# Substitution by substitution: a minibinder for an isochorismatase hydrolase

The target is an isochorismatase hydrolase from Alphaproteobacteria.

Target sequence: MSFATPSLIDAARSVLIVVDIQERLCPVMTDPRGVLFNGARLVRGARRLGVPVVVTEQYPKGLGPTMHDILSELGDGASSAVIEKTHFSAAAEPLVRQHLESLGRRQAVICGIEAHVCVTQTAIDLRAAGWEVFVVSDACSSRRPESLTAALTRFPAAGVVPVITEMVLFEWLADKNNDGFKDIMSLVR

Starting binder: MDKEALKKLKENPDLLNTVLYGVAAGVEYSDDDLYYIATDISDDPEEIKELAKVLRELIEEFKQ

Predicted complex (target, then binder):
């Protein structure tokens, strides 16, 4: 069975899914600063270009709330964008699945932690459900670098496309006369 | 270990699995943390205390 060739990422067809960048998890990742820096830029770019943002929290009573770096980029929408889950796969959580389905999008752009746990399981579940799935490798982390490497190595065989933040921002921008051109260029410098 | 509290925790496997994942990730849960978590299962202060106690026991078993 051959995979359909993934399209370029399209701001009109994608949703940004920010997975579990939480106060009790993020500090123990291999690259917490990279996840926060790139995750925040993805959220800001998504909002500037009209891409819906969904933020998941794995049981925040146990793992703390989403890091302020991410929440601050959501603005007034923070309370409605954040969905709690207890399934590792965000796609297995009924409220998350129902919300994603309501958006009418079929490109999932995924960042967050842990790359080899919640990110991997979410990416594979969405791919199996027929989504085009892009994982933003420089906006993901794990507690150990070999776990991140294992996740990234597994993704192509599952039809999941590894990308980096700059690729996402440029592909969302796409176009020539986009009002957001100047704002997006400031995120990629 | 209180059998009713253990039964209620096992009836909430997603919550329990997340707590154990947190432990595996290196999260240190204080007694106040476990009490707070147990408020998701019960509103009765005495039952919450027992749930928190059993959560501690399960965490310690998991670490062995």
């Amino acid at each position: 069975m051959s995979f359909a060739t993934p399209s370029l990422i399209d701001a009109a067809r994608s949703v940004l899914i920010v997975v579990d960048i939480q106060e009790r998890l993020c500090p123990v990742m291999t690259d917490p600063r990279g996840v926060l820096f790139n995750g925040a830029r993805l959220v800001r770019g998504a909002r500037r270009l009209g891409v819906p943002v969904v933020v998941t929290e794995q049981y925040p009573k146990g793992l703390g709330p989403t890091m302020h770096d991410i929440l601050s980029e959501l603005g007034d929408g923070a309370s409605s964008a954040v969905i709690e889950k207890t399934h590792f796969s965000a796609a297995a959580e009924p409220l998350v699945r129902q919300h994603l389905e309501s958006l009418g999008r079929r490109q999932a752009v995924i960042c967050g932690i842990e790359a080899h746990v919640c990110v991997t399981q979410t990416a594979i579940d969405l791919r199996a459900a027929g989504w085009e799935v892009f994982v933003v490798s420089d906006a993901c982390s794990s507690r150990r670098p070999e776990s991140l490497t294992a996740a990234l190595t597994r993704f192509p065989a599952a039809g999941v496309v590894p990308v980096i933040t700059e690729m996402v921002l440029f592909e969302w921008l796409a176009d020539k006369n986009n009002d957001g051109f100047k704002d997006i260029m400031s995120l990629v410098r | 270990m209180d059998k009713e509290a253990l039964k209620k925790l096992k009836e909430n496997p997603d919550l329990l699995n997340t707590v154990l994942y947190g432990v595996a990730a290196g999260v240190e849960y204080s007694d106040d943390d476990l009490y707070y978590i147990a408020t998701d299962i019960s509103d009765d202060p005495e039952e919450i205390k027992e749930l928190a106690k059993v959560l501690r026991e399960l965490i310690e078993e998991f670490k062995q």

All structures here are computed, and every change in binding is a prediction rather than a measurement.

## 1. Thr18→His + Asp40→Tyr

In the binder's second helix, Thr18 hydrogen-bonds to target Gln58 and rests against it, Tyr59 and Leu63. Asp40, in the third helix, lies against target Tyr59 and Lys61, hydrogen-bonding to the tyrosine and forming a salt bridge with the lysine.

The candidate comes out far behind in the prediction, with no reliable placement on the target. Both new side chains are bulkier and a negative charge is gone, so either substitution could be responsible.

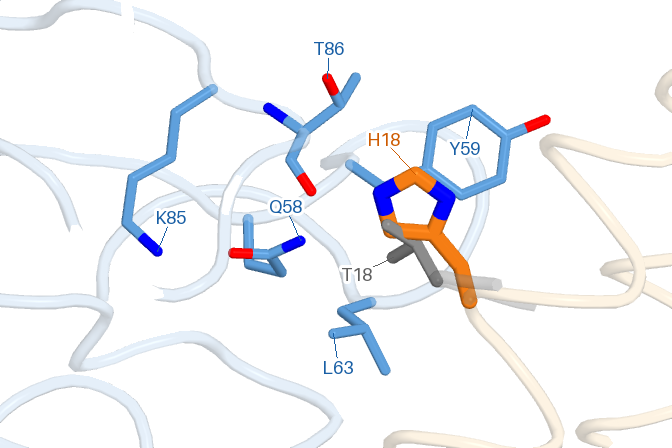
Thr18→His near target Gln58, Tyr59 and Leu63, with the old side chain gray, the new one orange and target residues blue. Throughout, dashed lines are the polar contacts of just the one model drawn; the description keeps to bonds found in a majority of the models.

## 2. Tyr21→Asp + Asp40→Gln

Binder Tyr21, in the second helix, nestles against target Leu25, Leu63 and Phe88 and hydrogen-bonds to Glu114. Binder Asp40 holds target Tyr59 and Lys61.

The pair is expected to reduce affinity sharply, and no dependable complex emerges. Aspartate would bring a negative charge toward greasy side chains and the acidic Glu114, while glutamine cannot form a salt bridge.

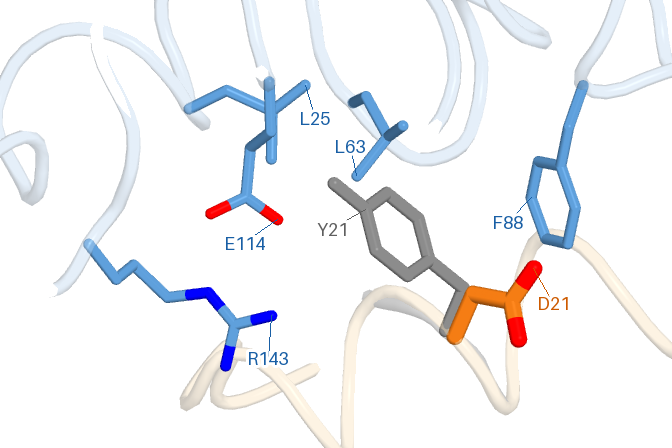
Tyr21→Asp, overlaid on the earlier pose, with target Leu25, Phe88 and Glu114.

## 3. Gly22→Leu

Gly22, in the binder's second helix, only grazes target Leu63.

The calculation strongly disfavors this substitution and cannot settle on a binding mode. Glycine may be needed because it takes up so little room: a leucine could crowd the target or the binder's own fold.

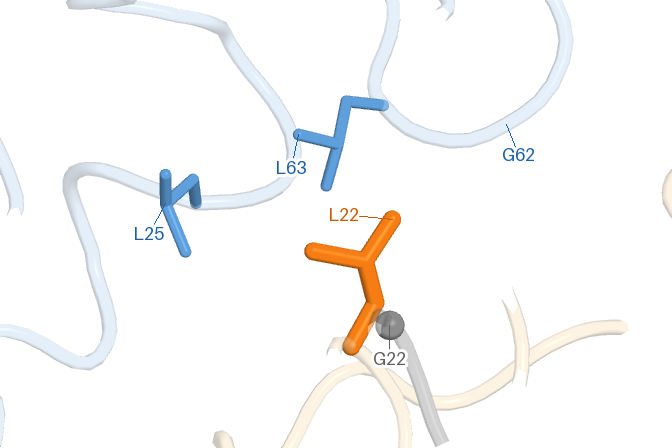
Gly22→Leu beside target Leu25, Gly62 and Leu63.

## 4. Glu28→Pro + Tyr29→Phe

Both positions lie in the loop after the binder's second helix. The backbone of Glu28 hydrogen-bonds to target Arg24, while Tyr29 lies on target Gly62 and hydrogen-bonds to its backbone.

The modelled interaction gets weaker. Pro28 keeps the Arg24 bond, and Phe29 still covers Gly62 but has no hydroxyl to bond with it. Binder Ile37 shifts from target Lys61 to Gly62, and the contacts of binder Tyr21 with Leu63 and binder Ala25 with Arg143 lapse. The missing hydroxyl or a stiffer loop could explain the loss.

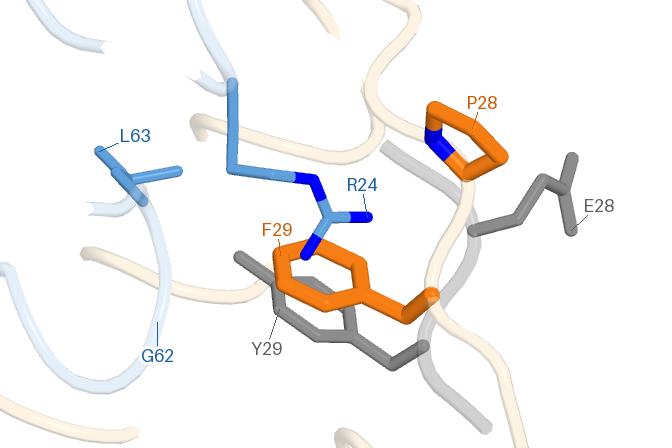
Glu28→Pro + Tyr29→Phe with target Arg24, Gly62 and Leu63.

## 5. Leu15→Arg + Tyr21→Arg

Leu15, in the binder's second helix, leans on target Tyr59. Binder Tyr21 spans the target's Leu25, Leu63, Phe88 and Glu114.

This combination is expected to hurt badly, and its position on the target is uncertain. Arginine might pair with Glu114, but placing charges against largely nonpolar surfaces probably costs more.

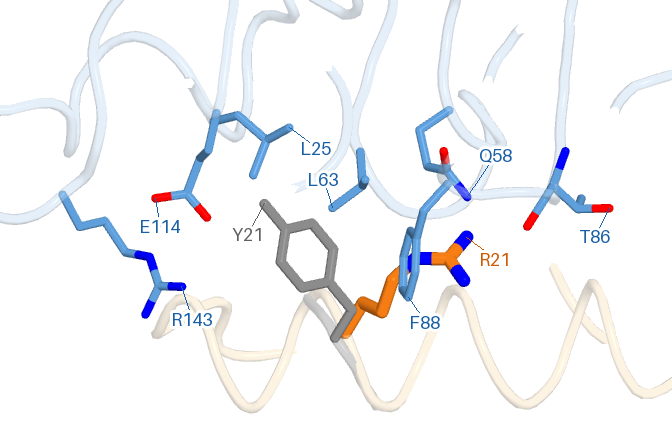
Tyr21→Arg, overlaid on the earlier pose, among target Leu25, Phe88, Glu114 and Arg143.

## 6. Tyr21→Phe

This substitution removes only the hydroxyl through which binder Tyr21 bonds to target Glu114, leaving the ring that meets Leu25, Leu63 and Phe88.

The candidate comes out behind in the prediction. Phe21 merely brushes Leu25, Leu63 and Glu114, and binder Thr18 no longer presses against target Gln58. The hydrogen bond seems to help seat the ring.

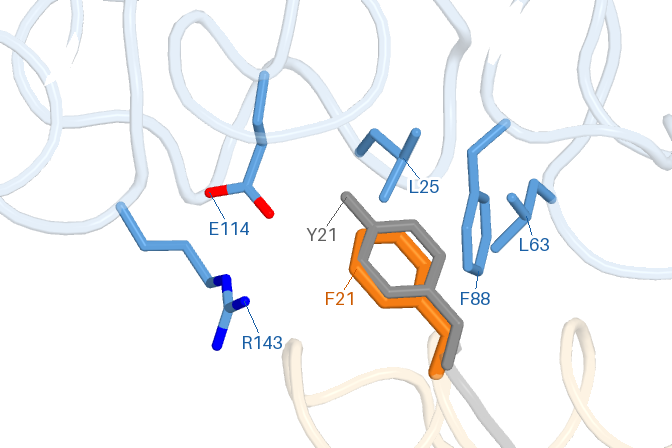
Tyr21→Phe with target Leu25, Leu63, Phe88 and Glu114.

## 7. Leu15→Met + Ala24→Ser

Binder Leu15 rests on target Tyr59. Further along the same helix, the backbone of Ala24 hydrogen-bonds to target Arg143.

The pair is expected to enhance affinity, and this candidate becomes the incumbent. Met15 keeps the Tyr59 contact, while Ser24 only skims Arg143 in this model. Flexible methionine may fit the aromatic ring better, but the contacts show no clear gain and neither substitution can be credited alone.

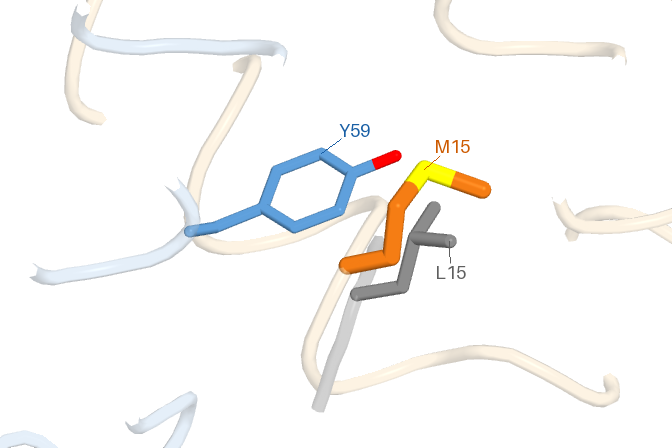
Leu15→Met next to target Tyr59.

## 8. Asp14→Glu + Asp40→Leu

Asp14, in the binder's second helix, sits against target Thr86. Binder Asp40 bonds to target Tyr59 and pairs with Lys61.

The candidate falls far behind the incumbent in the prediction and finds no convincing pose. Leucine can make neither of Asp40's polar bonds, which is a likely cause, although the longer Glu14 may contribute.

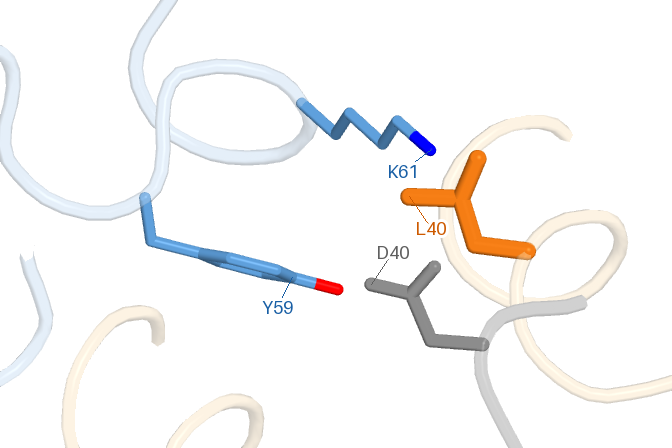
Asp40→Leu with target Tyr59 and Lys61.

## 9. Ala25→Asp

Ala25, at the end of the binder's second helix, touches target Arg143.

The calculation disfavors the substitution. Asp25 does form a salt bridge with Arg143, but it also approaches the target's negative Glu114. Binder Tyr21 slips off target Leu25 and Leu63, and binder Thr18 loses its bond to Gln58. Repulsion and disturbed packing probably outweigh the new charge pair.

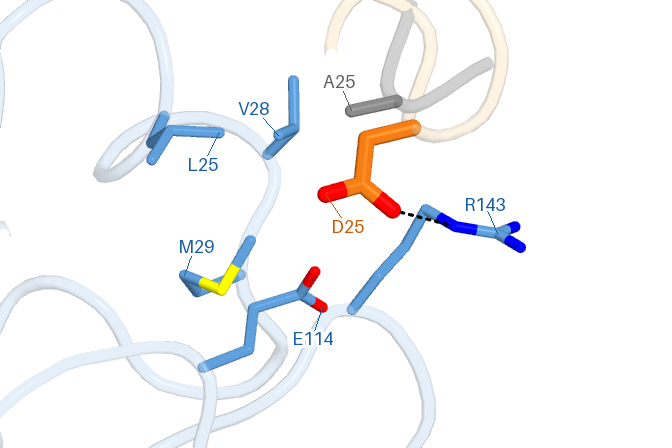
Ala25→Asp with target Leu25, Glu114 and Arg143.

## 10. Val27→Tyr

Val27, in the binder's loop, lies against target Arg24.

The modelled interaction gets much weaker. Tyr27 keeps that contact and adds a hydrogen bond to Arg24, yet binder Thr18 loses its bond to target Gln58, Tyr21 leaves target Phe88, and Ala25 parts from target Arg143. The large ring may lever the second helix out of place.

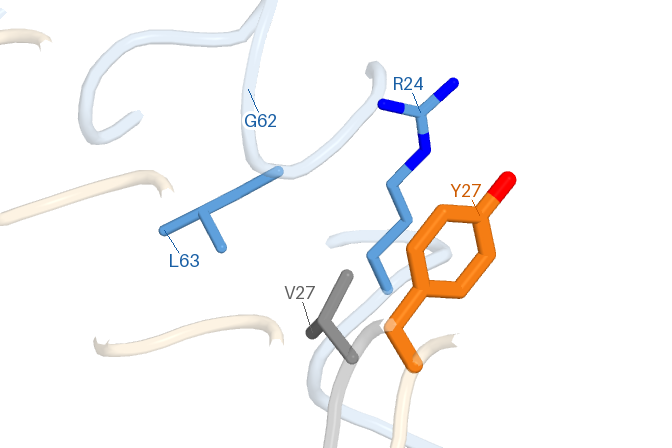
Val27→Tyr near target Arg24, Gly62 and Leu63.

## 11. Thr18→Ser

Binder Thr18 hydrogen-bonds to target Gln58 and is in contact with it, Tyr59 and Leu63. Serine keeps the hydroxyl and drops a methyl group.

The substitution is expected to help, and it joins Met15 and Ser24 in the new incumbent. Ser18 retains the Gln58 bond and the Tyr59 contact, though neither it nor binder Tyr21 now rests on Leu63. Fewer contacts do not themselves explain a gain; perhaps the smaller residue makes its bond with less crowding.

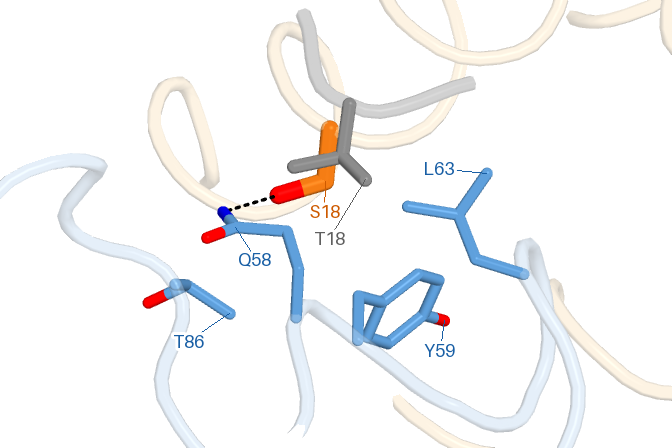
Thr18→Ser among target Gln58, Tyr59 and Leu63.

## 12. Asp14→Asn + Lys49→Glu

Binder Asp14 abuts target Thr86. Lys49, in the binder's fourth helix, has no lasting contact with the target.

This candidate comes out ahead in the prediction and takes over as incumbent. Asn14 stays on Thr86 and adds a hydrogen bond to target His87, while Glu49 remains outside the interface. An amide can both donate and accept hydrogen bonds, making Asn14 a plausible source of the gain, but an indirect effect of Glu49 cannot be excluded.

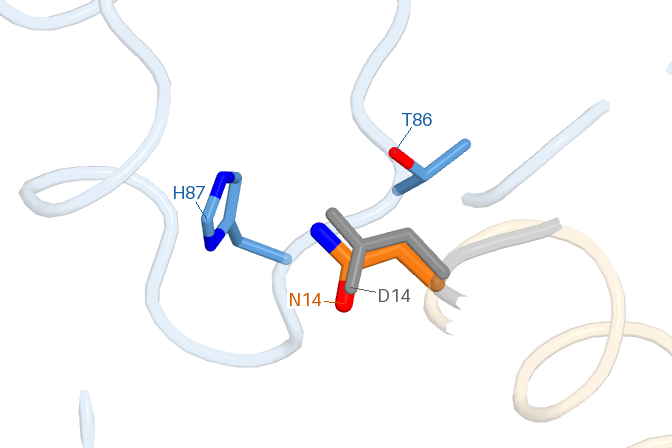
Asp14→Asn with target Thr86 and His87.

## 13. Ala25→Gly + Asp40→Val

Binder Ala25 meets target Arg143, and binder Asp40 ties together target Tyr59 and Lys61.

A large drop in affinity is expected, and the model gives no trustworthy arrangement. Valine cannot replace the carboxylate's bonds, while glycine removes a methyl group and may loosen the end of the helix.

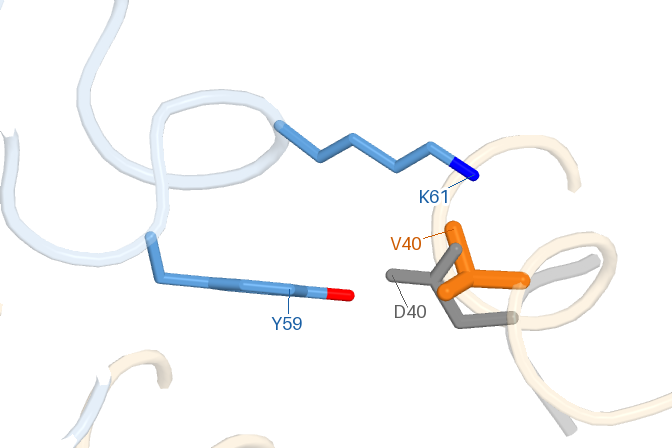
Asp40→Val, overlaid on the earlier pose, beside target Tyr59 and Lys61.

## 14. Asn17→Asp + Asp33→Ile

Asn17, in the binder's second helix, is at the fringe of target Phe88. Asp33, in the third helix, forms a salt bridge with target Arg24.

Together they are expected to reduce affinity. Asp17 stays peripheral, Ile33 hardly reaches target Arg24 or Lys61, and binder Tyr29 loses its bond to target Gly62. The broken salt bridge is the likelier cause, though it is not tested alone.

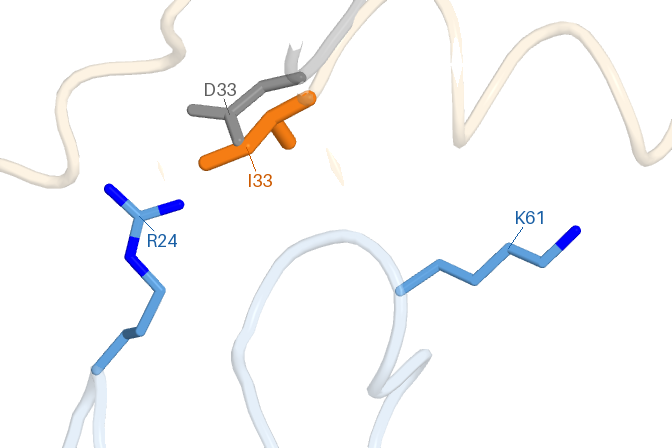
Asp33→Ile with target Arg24 and Lys61.

## 15. Asn17→Tyr

Here binder Asn17, with its faint contact to target Phe88, is replaced on its own.

The modelled interaction weakens. Tyr17 gets no better hold on Phe88, so the added ring gains no aromatic packing. The contacts do not reveal why it does worse.

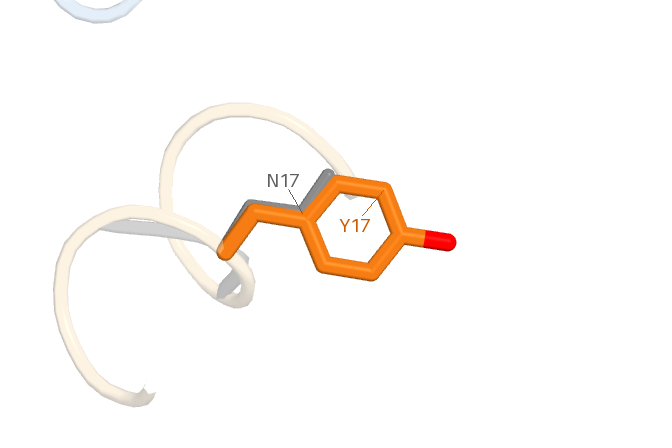
Asn17→Tyr, with no target residue close enough to be drawn.

## 16. Tyr21→Asn + Ile37→Val

In the incumbent, Tyr21 lies against target Leu25, Phe88 and Glu114 and hydrogen-bonds to the glutamate. Ile37, in the binder's third helix, rests on target Tyr59 and Lys61.

The pair is heavily disfavored by the calculation. Asn21 keeps only Phe88, and Val37 only Tyr59. Binder Asp40 settles against Tyr59, but Asn14 loses its bond to target His87 and Ala25 leaves target Arg143. Both replacements appear too short to reach all their former partners.

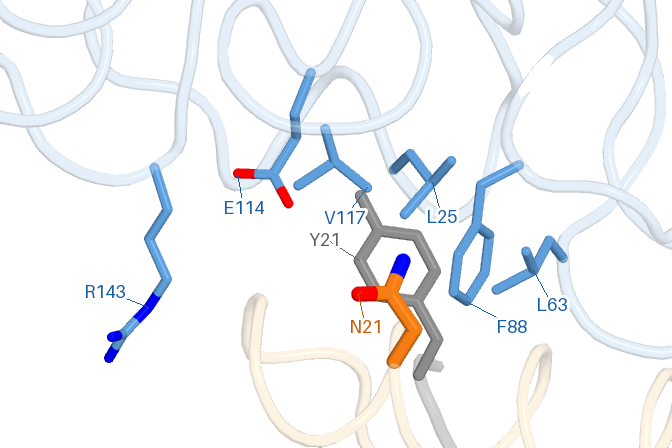
Tyr21→Asn with target Leu25, Phe88 and Glu114.

## 17. Asp40→Gly

This substitution strips away the binder side chain that hydrogen-bonds to target Tyr59 and forms the salt bridge with Lys61.

It is expected to hurt severely. Gly40 scarcely meets Lys61, and the bonds from binder Asn14 to target His87 and from binder Tyr29 to target Gly62 disappear. New packing by binder Tyr21 on target Leu63 and Val117, and by Ile37 on target Gly62, does not compensate. Glycine may also destabilize the helix, but a need for the carboxylate fits every replacement tried here.

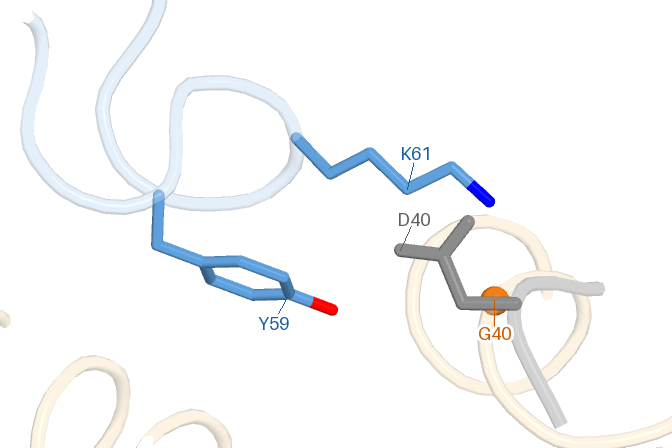
Asp40→Gly near target Tyr59 and Lys61.

## 18. Met15→Leu + Tyr21→Lys

Binder Met15, which rests on target Tyr59, returns to leucine. Binder Tyr21 contacts target Leu25 and Phe88 and bonds to Glu114.

The prediction puts this candidate far behind. Leu15 keeps Tyr59. Lys21 touches Phe88 and forms a salt bridge with Glu114, but it loses Leu25 and sits near the target's positive Arg143, from which binder Ala25 withdraws. Charge pairing seems a poor replacement for the ring, although the reversion may share the cost.

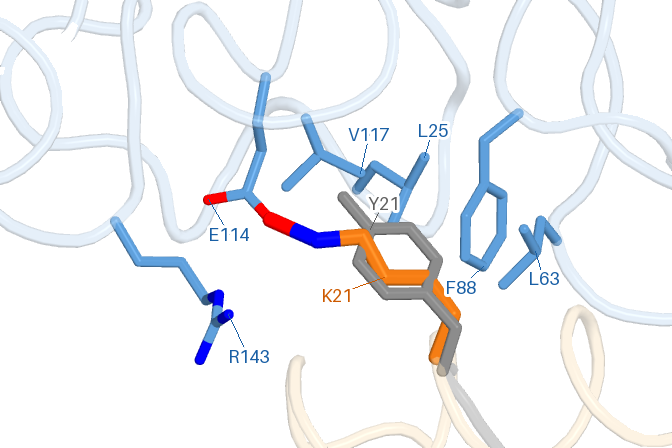
Tyr21→Lys among target Phe88, Glu114 and Arg143.

## The resulting design

The best design is candidate 12, carrying Asp14→Asn + Leu15→Met + Thr18→Ser + Ala24→Ser + Lys49→Glu. It comes out far ahead of the starting binder in the prediction, with a confidently modelled interface. In this model, the backbone of binder Ser24 does hydrogen-bond to target Arg143.

Final sequence: MDKEALKKLKENPNMLNSVLYGVSAGVEYSDDDLYYIATDISDDPEEIEELAKVLRELIEEFKQ

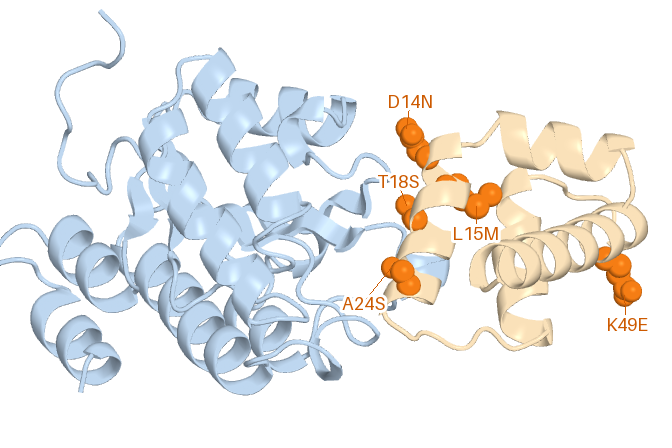
The whole final complex, with the target pale blue, the binder pale orange and side chains that differ from the start as orange spheres.

## What this target wants from a binder

The predictions favor keeping binder Tyr21 and Asp40 above all. Tyrosine offers a ring to target Leu25 and Phe88 and a hydroxyl to Glu114, while aspartate serves target Tyr59 and Lys61 together. Every candidate that replaces either is disfavored.

Around these anchors, the calculations favor a small hydroxyl side chain at binder position 18 for target Gln58, no side chain at 22, and compact nonpolar residues at 25 and 27. Paired substitutions give more tentative support for an amide at 14 for target His87, methionine at 15 against Tyr59, serine at 24 near Arg143, tyrosine at 29 for Gly62, an acid at 33 for Arg24, and isoleucine at 37 across Tyr59 and Lys61.

The predictions argue against added bulk at binder positions 17, 22 and 27, and against charges at 21 or 25. Target Glu114 and Arg143 lie close together, so a charge that attracts one risks repelling the other. Modest substitutions that preserve the existing polar bonds and packing fare best in these models.